Client: A tryptophan on a beta strand marks this site on a DUF1488 domain-containing protein from Burkholderiales.

The target sequence is: MSTEAFFHDDSGTVRFWVQLDQGHIGAMVRKETLHYRFHPQGVNDDPLATYRDHAAEIDSAVRRRVAAGSAEPILLRDGDIAPRPGAGTGR

The starting minibinder, 83 residues long, is: GPRRRIRILLILDAVQGSEFVVIEPEEKLTLEEAKKEGLRLARELAKSRIKERVRPISVTVVLPDMKGNKMLYVKTFPLEALQ

Co-folded model of the target and the binder:
């Protein structure tokens, strides 16, 4: 479950690596993207702690971007981790 | 300090974008040796990318914690420190 991550002050991103079937891929997510998704009412939320608390979901989003053909580094967008209301097939 | 098999992670930030690189040295290193090797590799990365017309801003050296929860070392070197 170990996640290699840190916060990069100058860019305002959490930088991290996601393990794939063969190797790993580098990724980053803006603190604002984490805030809006996970702590929209929060004040002074810690983006690195937020990443660690939700790493499984965030790493899965990176893997979906890779499966869709995005190249390293993966910069997650707001839509990559937005809540997915019941994905009623055929609605 | 103890010698260990350690990964050295580099992030080059440039005007054109960011590049993530993983280096796994064949030899076991102490933490201090890994810091020195990380800086040496960061300099070589910046030099190589300048030759390819990339405009580097900085390289961050990251040495992961072997227990997996924290980074043992994270340091960002601006281009002027990598000359």
């Amino acid at each position: 479950m170990s996640t290699e991550a840190f916060f990069h002050d100058d860019s305002g991103t959490v930088r991290f690596w996601v393990q794939l079937d063969q190797g790993h891929i580098g990724a980053m997510v803006r603190k604002e993207t984490l805030h809006y998704r996970f702590h929209p009412q929060g004040v002074n939320d810690d983006p690195l702690a937020t990443y660690r608390d939700h790493a499984a979901e965030i790493d899965s989003a990176v893997r979906r971007r890779v499966a869709a053909g995005s190249a390293e580094p993966i910069l997650l967008r707001d839509g990559d981790i937005a809540p997915r209301p019941g994905a009623g097939t055929g609605r | 300090g103890p010698r260990r098999r350690i990964r050295i992670l580099l992030i080059l930030d440039a005007v054109q974008g960011s590049e993530f690189v993983v280096i796994e040295p064949e030899e076991k290193l102490t933490l201090e040796e890994a810091k020195k090797e990380g800086l040496r590799l960061a300099r070589e990365l910046a030099k190589s990318r300048i030759k390819e017309r990339v405009r580097p801003i900085s390289v961050t050296v990251v040495l992961p914690d072997m227990k997996g929860n924290k980074m043992l070392y994270v340091k960002t070197f601006p281009l002027e420190a990598l000359q």

How do the two meet?

Consultant: The structures and all shifts in binding come from computation, not experiment. The binder's strands lie against the target's aromatic Trp17 and Phe6, while binder Arg7 and Asp13 form salt bridges with target Glu4 and Arg15, respectively. Each variant is compared with the baseline, the best design up to that point.

Client: What does isoleucine in place of the binder's Met71 do?

Consultant: It is predicted to strengthen binding greatly, and it joins the baseline. Methionine in this loop rests against target Glu4 and Ala5. Isoleucine keeps both and adds Phe6, so its stiffer, branched side chain may fit better beside that ring.

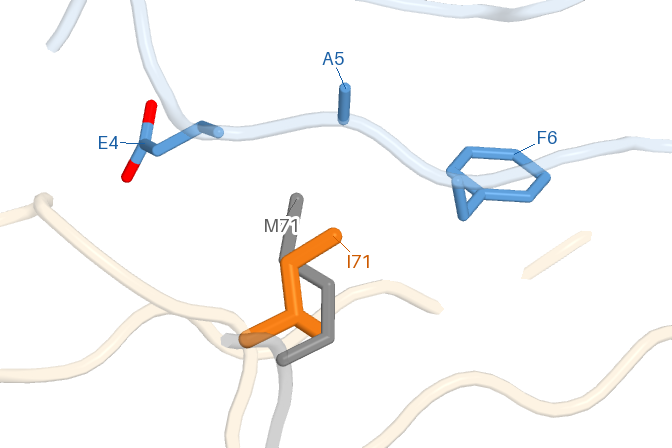
Isoleucine in place of Met71 near target Glu4, Ala5 and Phe6, with the old side chain gray, the new one orange and target residues blue. Here and below, any dashes link polar atoms that lie close in one sampled model; some don't hold up in repeat predictions, and the text doesn't count them.

Client: And valine in place of Leu9, on the binder's first strand?

Consultant: That variant underperforms badly in silico, so leucine stays. Leucine lies against target Trp17, whereas valine yields no reliable bound arrangement. The shorter side chain probably covers the ring less well.

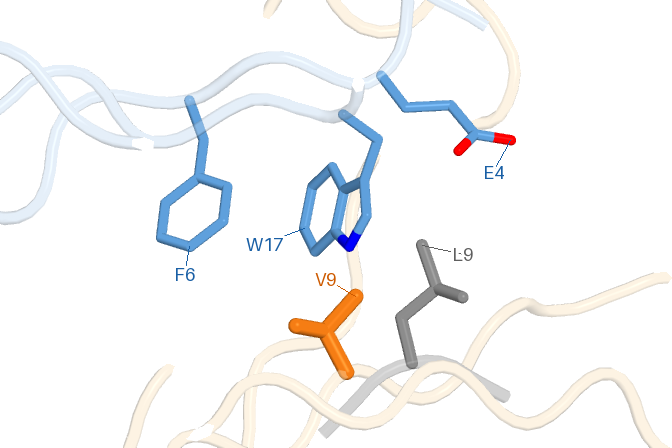
Valine in place of Leu9, with target Glu4, Phe6 and Trp17.

Client: What about tyrosine in place of Phe20, on the binder's second strand?

Consultant: It is predicted to bind far more weakly and is dropped. Phenylalanine spans target Trp17, Gly26, Ala27, Met28, Glu72 and Pro73. Tyrosine hydrogen-bonds to the Ala27 backbone but loses Met28 and Glu72, which suggests that accommodating the hydroxyl costs more than the bond repays.

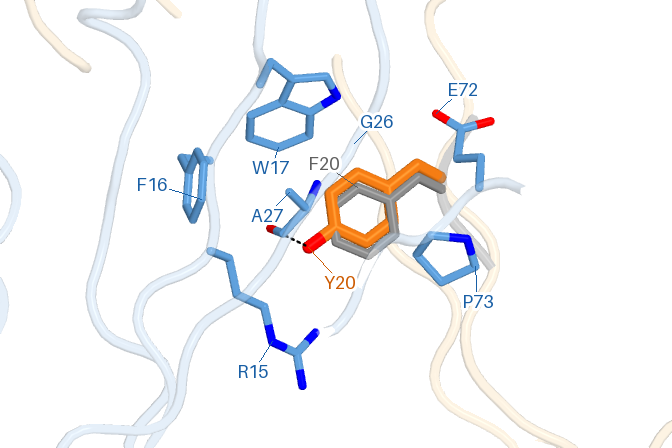
Tyrosine in place of Phe20, with target Trp17, Gly26, Ala27 and Pro73.

Client: How does phenylalanine in place of Thr60 fare, on the binder's third strand?

Consultant: It is predicted to weaken binding sharply, and threonine remains. Threonine sits against target Phe6, but the variant has no dependable placement on the target. Two aromatic rings can pair well, yet there may be no room for a second here.

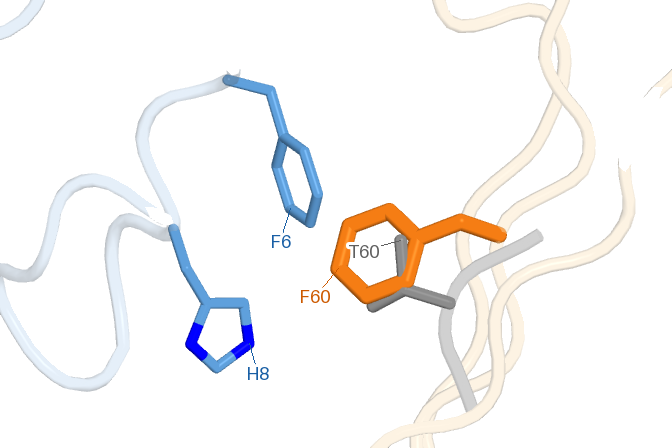
Phenylalanine in place of Thr60, with target Phe6 and His8.

Client: Does arginine in place of the binder's Gly68 matter?

Consultant: Predicted binding is about the same, so the baseline stands. This loop glycine only grazes target Met1, Thr3 and Glu4, and arginine finds no lasting partner.

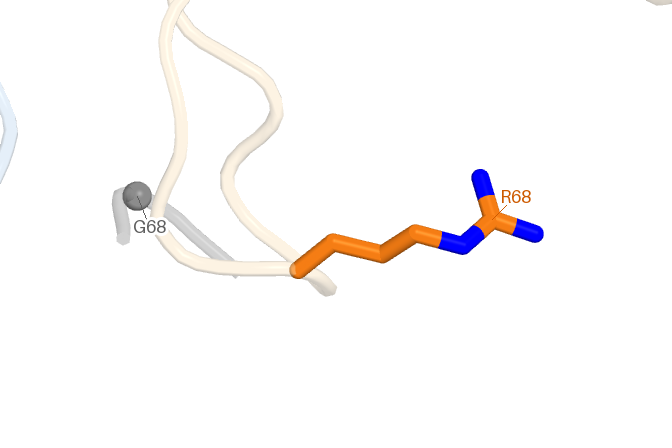
Arginine in place of Gly68, with the old binder laid onto the new pose and no target residue close enough to draw.

Client: What of serine in place of Val22, on the binder's second strand?

Consultant: It outperforms the baseline in silico and is carried forward. Valine just brushes target Trp17, and the smaller, polar serine makes no consistent contact, so the contacts do not explain the gain.

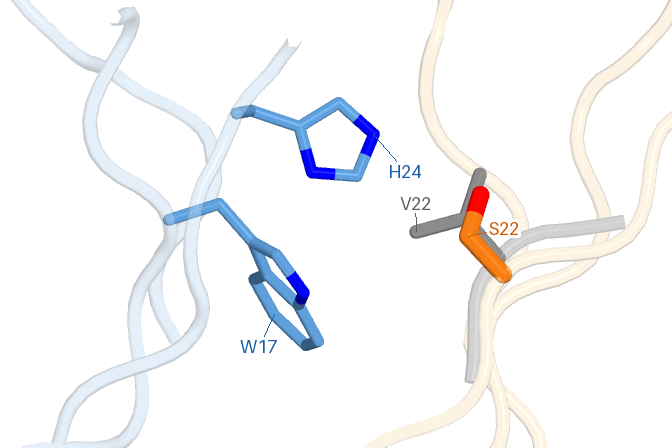
Serine in place of Val22, with target Trp17 and His24.

Client: And tryptophan in place of Ile11, on the binder's first strand?

Consultant: The two are about level in silico, and isoleucine stays. Isoleucine touches target Phe6, Arg15 and Trp17; tryptophan trades Trp17 for Gly26, Ala27 and Pro73. Nearby, binder Asp13 gains a hydrogen bond to target His8, while binder Phe20 picks up target Ile25 but loses Met28 and Pro73. The gains and losses seem to cancel.

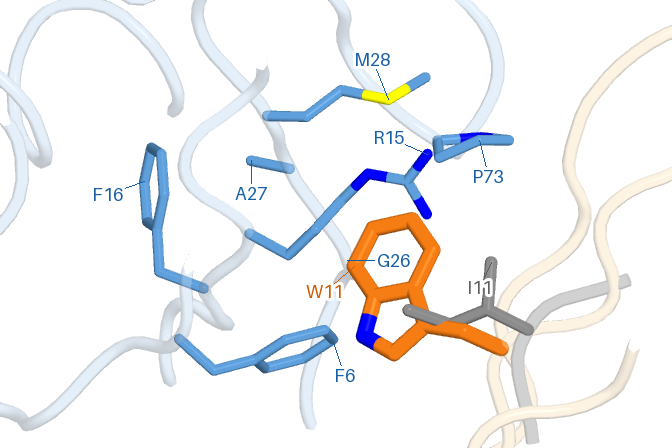
Tryptophan in place of Ile11, with target Phe6, Arg15, Gly26, Ala27 and Pro73.

Client: With Ser22 now in the binder, what does arginine in place of Gly68 do?

Consultant: Predicted binding again hardly moves, and glycine is kept. Glycine skims target Thr3 and Glu4, while arginine holds on to neither. A nearby acid does not guarantee a salt bridge.

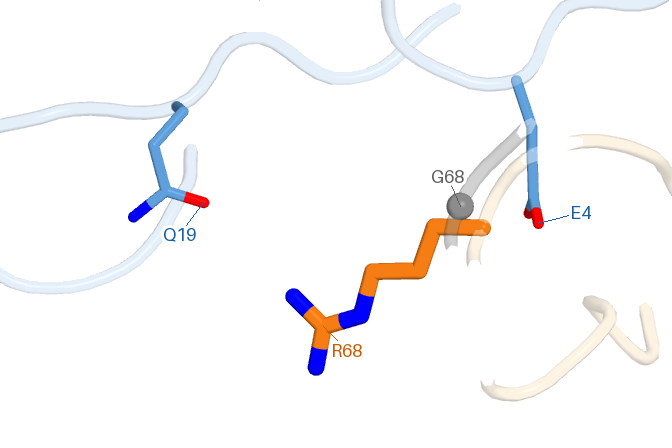
Arginine in place of Gly68, with target Glu4 and Gln19.

Client: How about asparagine in place of the binder's Phe20?

Consultant: Much weaker binding is predicted, so phenylalanine stays. Its ring covers target Trp17, Gly26, Met28, Glu72 and Pro73, whereas asparagine gives no trustworthy complex. A small polar amide presumably cannot replace that broad nonpolar surface.

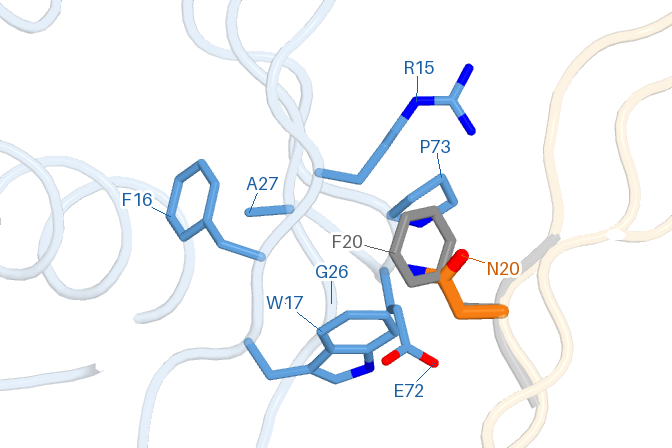
Asparagine in place of Phe20, laid onto the earlier design's pose, with target Trp17, Gly26, Glu72 and Pro73.

Client: What happens with lysine in place of Val74, on the binder's fourth strand?

Consultant: It underperforms by a wide margin in silico and is set aside. Both side chains touch target Phe6, though binder Val62 loses target Trp17 and binder Phe20 gains target Arg15. The likely cost is a charge in otherwise nonpolar packing.

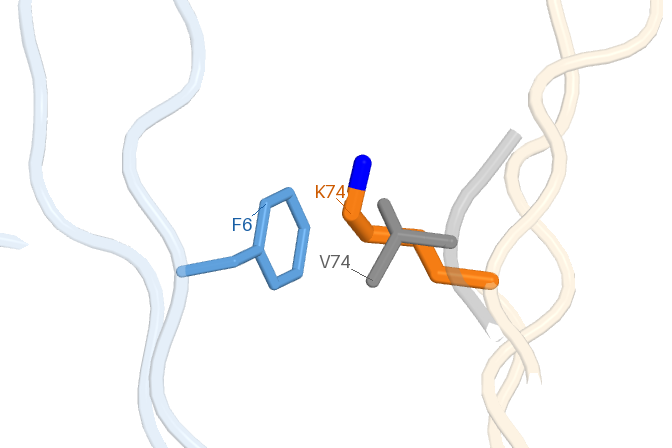
Lysine in place of Val74, with target Phe6.

Client: And glutamate in place of Asp13, on the binder's first strand?

Consultant: This mutation is predicted to weaken binding greatly, so aspartate remains. Aspartate forms a salt bridge with target Arg15; with glutamate, the binder's position is uncertain. Since the charge is unchanged, the extra methylene may spoil the pair's geometry.

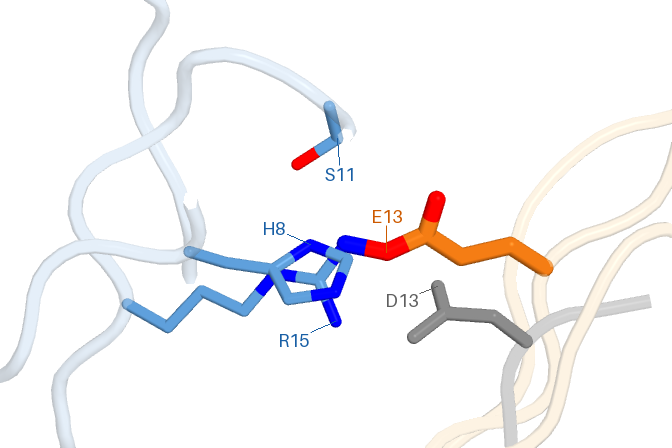
Glutamate in place of Asp13, with target His8, Ser11 and Arg15.

Client: What does arginine in place of the binder's Leu9 give?

Consultant: The variant is predicted to bind more tightly and becomes the baseline. Arginine preserves leucine's contact with target Trp17 and adds packing and a salt bridge with Glu4. Its long hydrocarbon stem apparently does leucine's job while its charged tip reaches the acid.

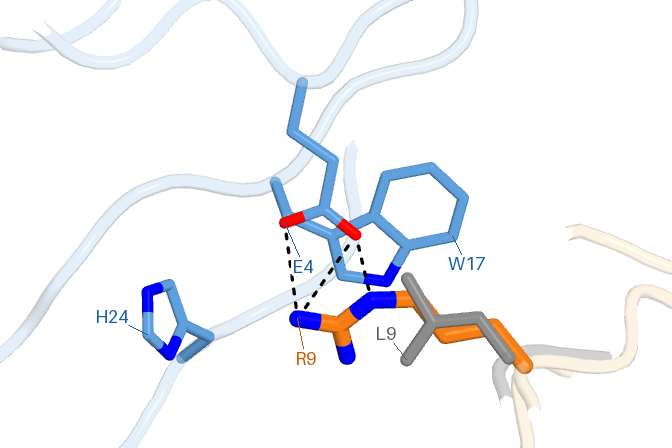
Arginine in place of Leu9, with target Glu4, Trp17 and His24.

Client: How does threonine in place of Ser18 compare, on the binder's second strand?

Consultant: It roughly ties in silico, and serine is retained. Both lie against target Met28, and the added methyl finds no new partner.

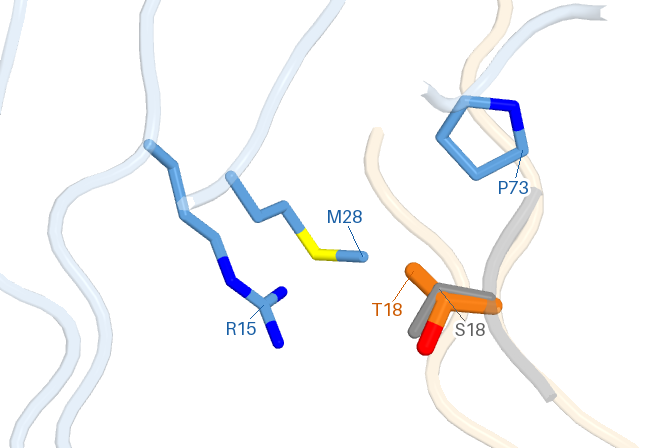
Threonine in place of Ser18, with target Arg15, Met28 and Pro73.

Client: What about tyrosine in place of the binder's Ile11?

Consultant: It is predicted to bind much more weakly and is not kept. Tyrosine retains target Phe6, Arg15 and Trp17, and even hydrogen-bonds to Trp17. Elsewhere, gains include a salt bridge from binder Arg7 to target Glu4, but binder Phe20, Val62 and Ile71 lose target Glu72, Trp17 and Ala5, respectively. Because tryptophan is tolerated here, bulk alone is an unlikely cause; fitting in the hydroxyl may disturb neighboring packing.

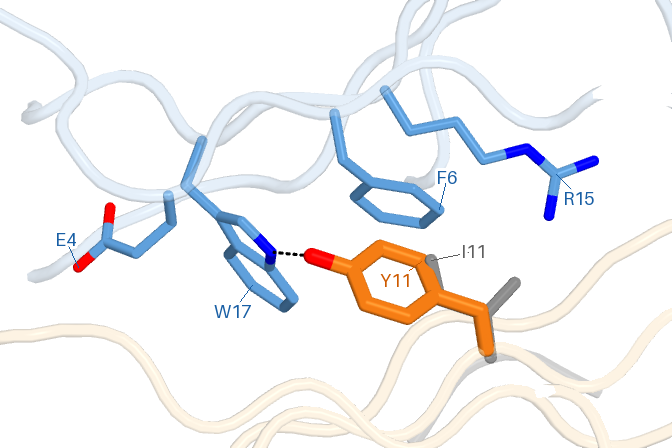
Tyrosine in place of Ile11, with target Glu4, Phe6, Arg15 and Trp17.

Client: And valine in place of the binder's Arg9?

Consultant: In silico it underperforms heavily, so arginine stays. Valine still touches target Trp17 but gives up the packing and salt bridge with Glu4. As it also trails leucine, reach probably matters here alongside charge.

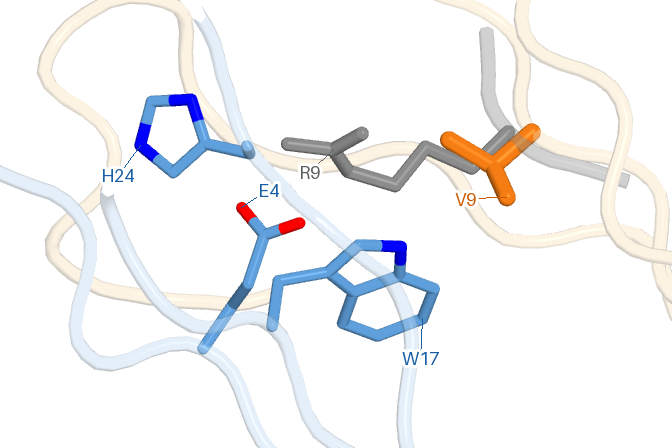
Valine in place of Arg9, with target Glu4, Trp17 and His24.

Client: What comes of alanine in place of the binder's Asn69?

Consultant: Predicted binding is essentially unchanged, and the baseline stands. Asparagine in this loop lightly touches target Thr3, and alanine only skirts Ser2 and Thr3, so neither seems to contribute much.

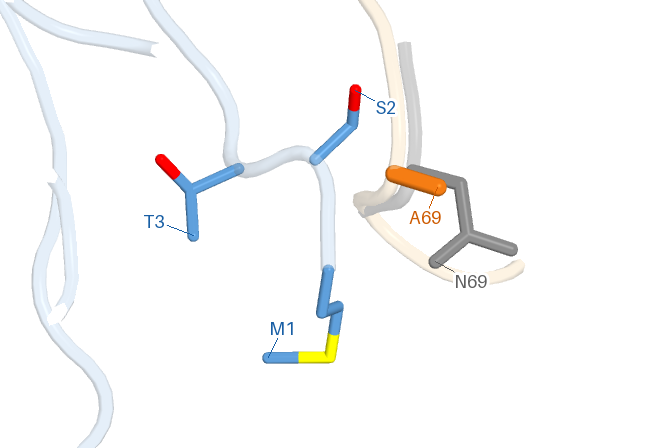
Alanine in place of Asn69, with target Met1, Ser2 and Thr3.

Client: Which design comes out best overall?

Consultant: The one with isoleucine in place of Met71, serine in place of Val22 and arginine in place of Leu9. It is predicted to bind far more tightly than the start, and its interface is modelled with confidence.

Its sequence is: GPRRRIRIRLILDAVQGSEFVSIEPEEKLTLEEAKKEGLRLARELAKSRIKERVRPISVTVVLPDMKGNKILYVKTFPLEALQ

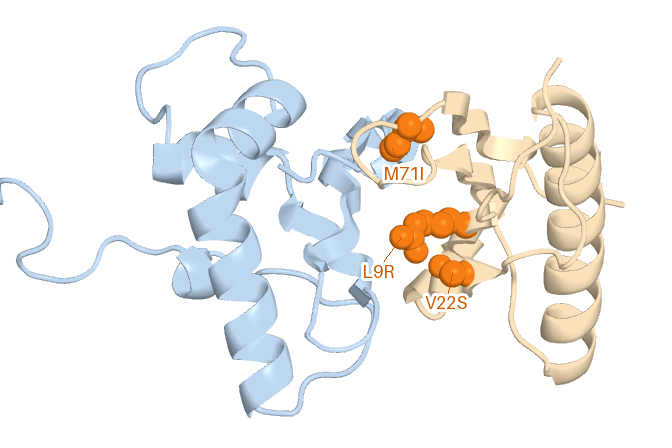
The whole final complex, with the target pale blue, the binder pale orange and the changed side chains, Arg9, Ser22 and Ile71, as orange spheres.

Client: So what does this target want from a binder?

Consultant: The predictions favor close, mostly nonpolar packing around target Phe6 and Trp17. Binder Thr60, Val62, Ile71 and Val74 surround Phe6 with compact, branched side chains, and Ile11 and Val62 each touch both rings. Binder position 20 does best with phenylalanine, whose plain ring reaches from target Trp17 to Met28 and Pro73.

They also favor charges of suitable length: a long arginine at binder position 9 for target Glu4, and a short aspartate at 13 for target Arg15. Serine is preferred to valine at binder position 22 for unclear reasons, while the mutations at 18, 68 and 69 make little difference.

On the binder, the predictions argue against a short valine at 9, tyrosine at 11 or 20, a longer acid at 13, a small amide at 20, a bulky ring at 60 and lysine at 74. An added hydrogen bond is no assurance of tighter predicted binding when the packing around it is lost.